Tuning a minibinder against a gammaproteobacterial protein

A tryptophan on a helix is the most distinctive residue of the site considered here, a patch of helices, strands and loops on an endonuclease/exonuclease/phosphatase family protein from Gammaproteobacteria.

The target sequence, possibly one domain of that protein: MRIISFNLEGIQKAKEKGFFTWVAQQDADIICLQNTNADEYQIETSDFNLKDYEPYCFSAADASVGGVAIYSRIPPKAIIRGLGFELADNAGCYIQADFDKVSIASLLLPDAVSQQVSGLNNKYSLADKQHFLTQYASYLEKQKRKRREFLICGSWYIAHQKIDVADWRTQQEQSGFLLEERNWLSYLNDEVGLLDTYREVDREAGKYSWWPSAEAKEKNQGCRYDYTLATQGMRHTVLSAGIYAGQAFSSHAPVIVDYDWELMT

The starting minibinder, 82 residues long: MIIAELVKIYKDEDIDLEELKKFMIKVAKRNKNGLGIEWGKRYKNYIVKMEKTSETEWEATVYPKYYSPDDKIFEFKLKEEN

All structures and outcomes here are computer predictions, with binding judged by how a model rates the interface and never measured. Each mutant is made from the best design so far, the incumbent, and compared with it. Substitutions are always in the binder.

Problem: What does Ile47Asp, in the binder's third strand, do?

Solution: The mutant is predicted to bind worse, so the starting design stays. A hydrophobic side chain gives way to a charged one that generally suits strands poorly. Neither design can be placed reliably on the target, however, so no contact explains the result.

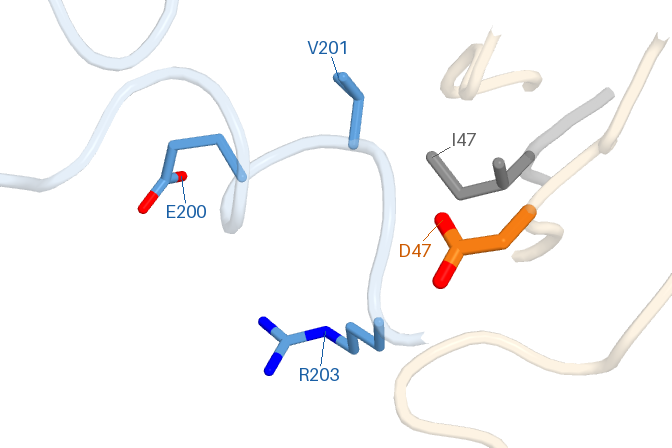
Ile47Asp, with the old side chain in gray, the new one in orange, and target Glu200, Val201 and Arg203 in blue. In every panel, a dashed line is a polar contact in that particular model; the text goes by what most predictions agree on, which may be fewer bonds.

Problem: How does Ile37Lys, in the second strand, fare?

Solution: Predicted affinity falls, and the isoleucine is retained. Lysine puts a flexible, charged chain where a branched hydrocarbon was, but with both poses uncertain, the loss cannot be tied to a target residue.

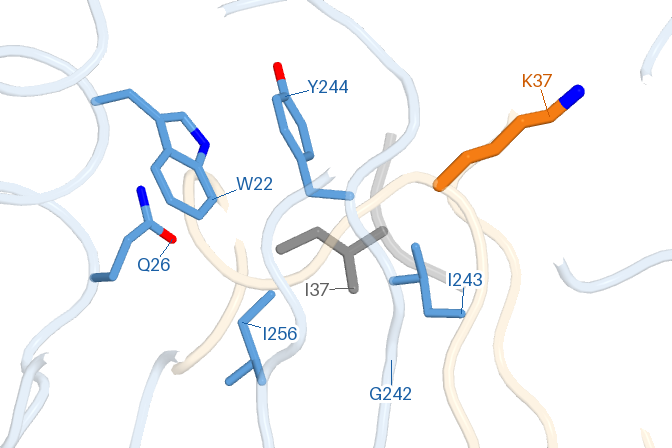
Ile37Lys, shown with target Trp22, Gly242, Tyr244 and Ile256.

Problem: What follows from Gly36Leu, in the loop before that strand?

Solution: It comes out behind in the prediction and is dropped. The loop may need the backbone freedom of glycine, although there is no dependable interface to check this against.

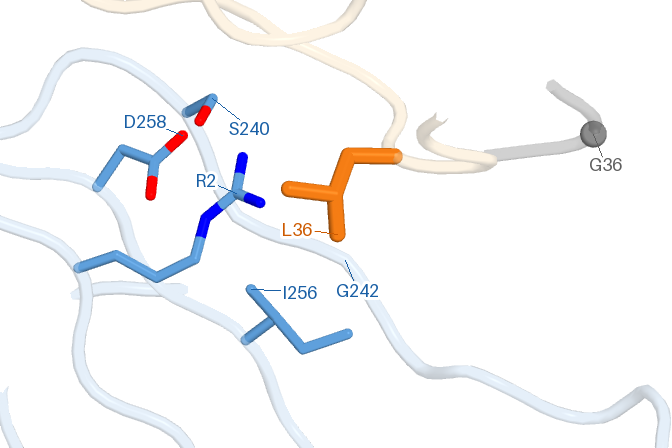
Gly36Leu, with the old binder laid onto the new pose, and target Arg2, Ser240, Ile256 and Asp258.

Problem: Does Arg42Ser, in the second strand, change anything?

Solution: The substitution is predicted to be neutral, and the incumbent stands. Removing a long, positive side chain makes little difference here, but a binder with no settled pose says little about what that residue could do in an interface.

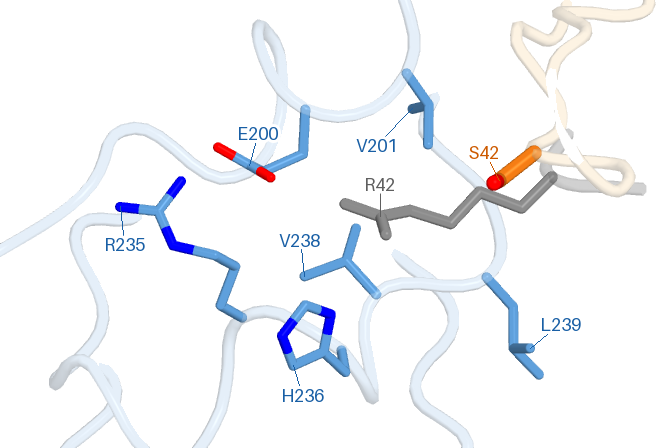
Arg42Ser, shown with target Glu200, His236, Val238 and Leu239.

Problem: What is the effect of Trp39Arg, in the same strand?

Solution: This mutant is inferior by the score, so the tryptophan remains. Trading a broad aromatic ring for a charge may remove useful packing surface, but neither model docks clearly enough to show it.

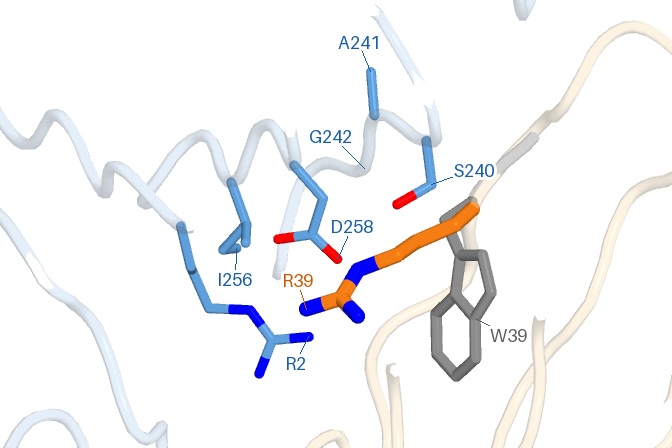
Trp39Arg, shown with target Arg2, Ser240, Ile256 and Asp258.

Problem: How does Arg42Gln + Pro69Glu, in the second strand and a later loop, compare?

Solution: The pair is predicted to be deleterious and is set aside. Both substitutions make the binder more negative. The pose stays unresolved, and their separate effects cannot be told apart.

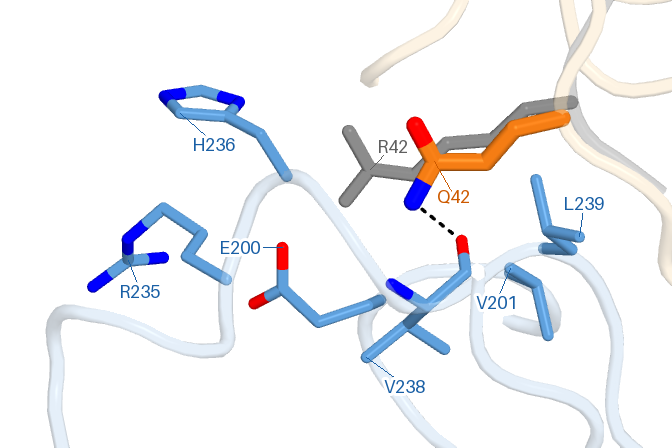
Arg42Gln, shown with target Glu200, Arg235, His236 and Leu239.

Problem: What happens with Arg30Asp + Lys41His, in the first helix and second strand?

Solution: Predicted affinity rises sharply, and this mutant becomes the incumbent. Where the starting design has no reliable placement, this one has a defined interface. Binder His41 rests against target Ser240, while binder Asp30 has no consistent partner. The compact histidine ring may fit against the target strand better than a flexible lysine, but this mutant alone cannot assign credit to either substitution.

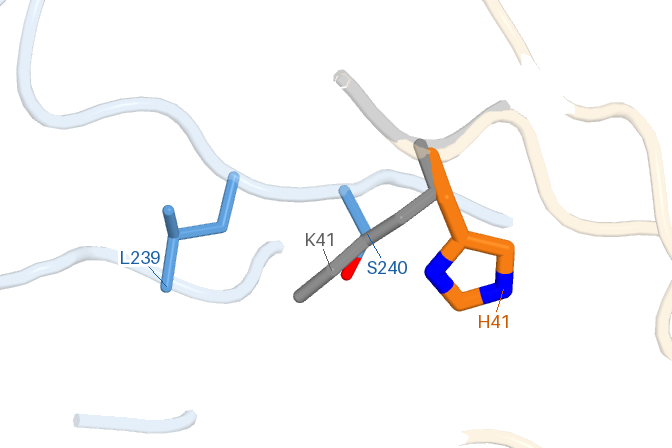
Lys41His, shown with target Leu239 and Ser240.

Problem: What does Glu38Asp + Arg42Phe, both in the second strand, do?

Solution: The mutant is predicted to bind far worse and is discarded. In the incumbent, binder Glu38 forms a salt bridge with target Lys207. Binder Arg42 lies against target His236 and hydrogen-bonds to its backbone, while its own backbone pairs with that of target Leu239. The mutant loses its defined pose. Aspartate has a shorter reach, and a phenylalanine side chain cannot donate hydrogen bonds, so either could be responsible.

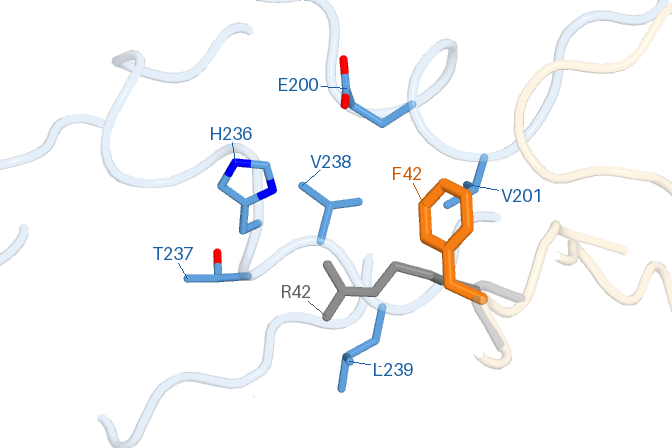
Arg42Phe, with the mutant laid onto the earlier design's pose, and target Glu200, His236, Val238 and Leu239.

Problem: How does the loop substitution Pro69Arg fare?

Solution: It comes out ahead in the prediction and is carried forward. Proline and arginine alike only graze target Glu204, so direct contact does not explain the gain. Elsewhere, binder Arg42 gives up its hydrogen bond to the backbone of target His236 and gains a salt bridge with target Glu200. That shift may help, as may extra positive charge near an acidic target loop.

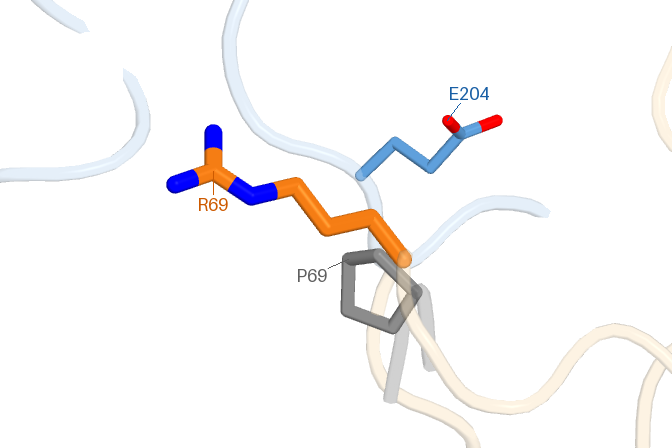
Pro69Arg, shown with target Glu204.

Problem: What follows from Ile37Val, in the second strand?

Solution: Predicted affinity falls, leaving the incumbent in place. Binder Ile37 nestles against target Gly242, Tyr244 and Ile256, whereas valine, one carbon smaller, reaches only Tyr244. Target Arg2 also loses its hydrogen bond with binder Asn31 and its packing with binder Trp39. This patch seems to need the full nonpolar bulk of isoleucine, which would also fit the earlier result with lysine.

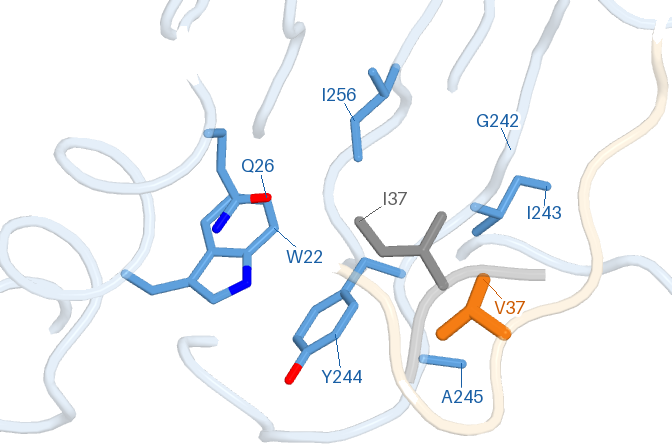
Ile37Val, shown with target Trp22, Gly242, Tyr244 and Ile256.

Problem: What is the effect of Lys49Asn, in the third strand?

Solution: The mutant is far inferior by the score and is not kept. Binder Lys49 lies against target Asp202 and forms salt bridges with it and with target Glu204, despite the nearby positive charge of target Lys207. With the shorter, neutral asparagine, the binder has no reliable placement. Pairing with this acidic loop appears to anchor the interface.

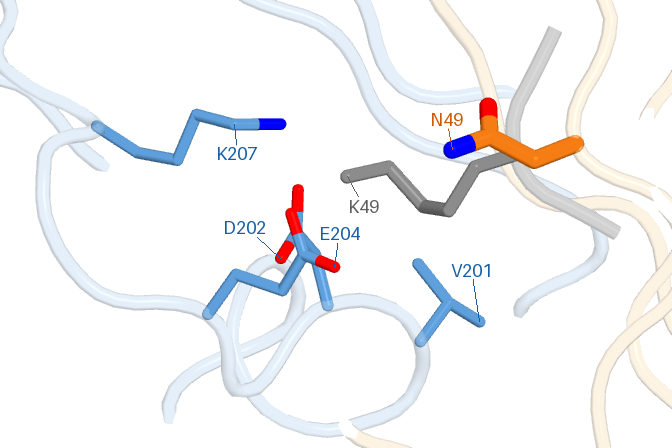
Lys49Asn, shown with target Asp202, Glu204 and Lys207.

Problem: What happens with Glu38Pro, in the second strand?

Solution: It is predicted to be strongly deleterious, so the glutamate stays. Binder Glu38 makes its salt bridge to target Lys207 while sitting near the like charge of target Glu204; the proline mutant has no clear pose. Proline removes the polar side chain, but it also lacks a backbone amide hydrogen and may distort a strand central to the interface.

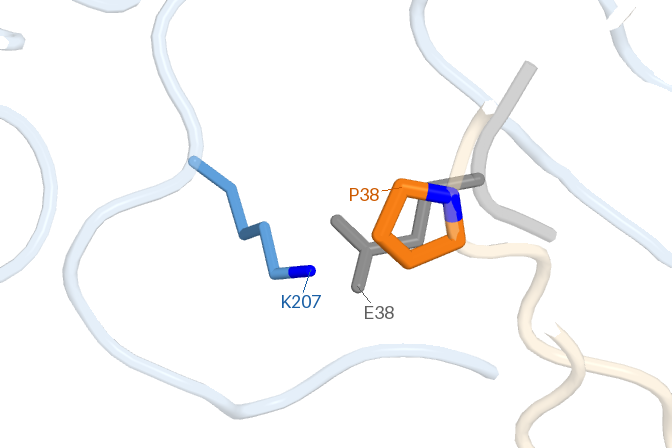
Glu38Pro, shown with target Lys207.

Problem: How does Asn33Tyr + Tyr66Trp, in separate loops, compare?

Solution: The pair comes out far behind in the prediction and is dropped. Binder Asn33 sits against target Gln25 and hydrogen-bonds to its backbone, while its own backbone bonds to target Gln26. Binder Tyr66 leans on target Arg203. With both enlarged, the binder no longer docks convincingly. Crowding is a plausible cause, though it cannot be pinned on either position.

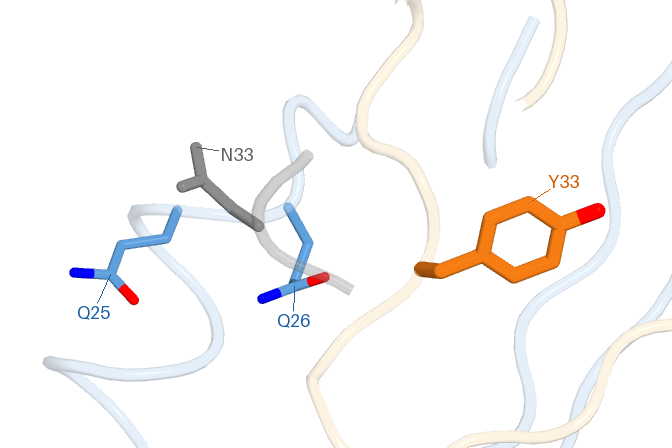
Asn33Tyr, with the mutant laid onto the earlier design's pose, and target Gln25 and Gln26.

Problem: What does Ile47Phe, in the third strand, do?

Solution: Predicted affinity falls steeply, and the incumbent holds. Binder Ile47 makes a hydrophobic contact with target Val201, whereas the mutant cannot be placed with confidence. Phenylalanine is hydrophobic too, so the likely difficulty is the size and shape of its rigid ring.

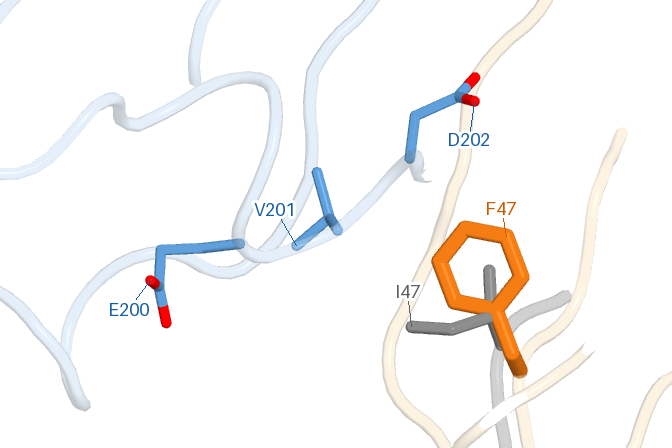
Ile47Phe, shown with target Glu200, Val201 and Asp202.

Problem: What follows from Asp30Arg, which restores the starting residue in the first helix?

Solution: The mutant is predicted to bind better and takes over as incumbent. Binder Asp30 only brushes target Arg2. Arginine reaches target Asp27, packing against it and forming a salt bridge that apparently outweighs the nearby like charge of target Arg2. The reversal also suggests that Lys41His drove the earlier gain from Arg30Asp + Lys41His.

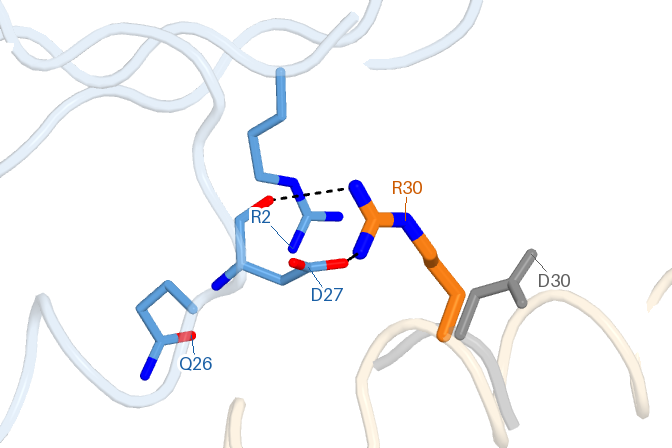
Asp30Arg, shown with target Arg2, Gln26 and Asp27.

Problem: How does Glu38Asn, in the second strand, fare?

Solution: It comes out about level in the prediction, so the incumbent is unchanged. The salt bridge to target Lys207 becomes a hydrogen bond with the same residue. A neutral polar partner seems sufficient, which suggests that the cost of proline comes from something other than lost charge.

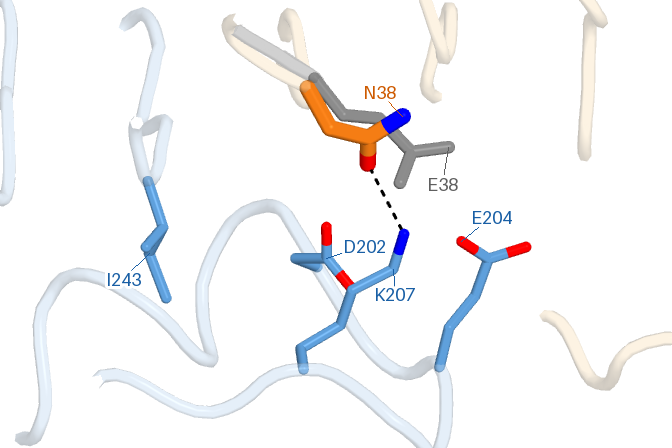
Glu38Asn, shown with target Asp202, Glu204 and Lys207.

The best design overall is the starting binder with Lys41His + Pro69Arg, position 30 having returned to arginine. It is predicted to bind far better than the start, through a confidently modelled interface.

Its sequence: MIIAELVKIYKDEDIDLEELKKFMIKVAKRNKNGLGIEWGHRYKNYIVKMEKTSETEWEATVYPKYYSRDDKIFEFKLKEEN

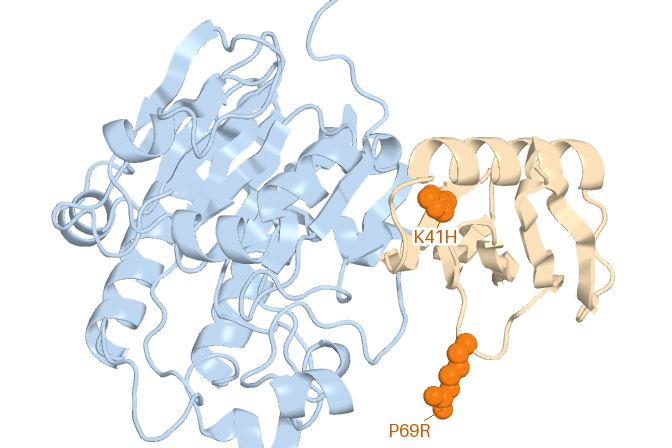
The whole final complex, with the target in pale blue, the binder in pale orange, and side chains that differ from the start as orange spheres.

The predictions favor a binder whose second strand pairs with a target strand, through backbone hydrogen bonds from binder Gly40 to target Ala241 and from binder Arg42 to target Leu239. Along that binder strand, they favor isoleucine at 37 against target Trp22, Gly242, Tyr244 and Ile256, tryptophan at 39 across target Arg2, Ser240 to Gly242, Ile256 and Asp258, and histidine at 41 to pack and hydrogen-bond with target Ser240. Isoleucine at binder position 47 covers target Val201.

Around this core, they favor positive binder side chains facing the target's acids: Arg30 with Asp27, Arg42 with Glu200, and Lys49 with Asp202 and Glu204. Arginine is also preferred at binder position 69, despite little direct contact, and position 38 accepts glutamate or asparagine opposite target Lys207. At the edges, binder Asn31 and Asn33 meet target Arg2, Gln25 and Gln26, while binder Tyr66 and Tyr67 rest on target Arg203.

The predictions argue against shrinking or charging binder Ile37, putting proline at 38, placing phenylalanine or aspartate at 47, replacing Lys49 with a short neutral residue, or enlarging 33 and 66 together.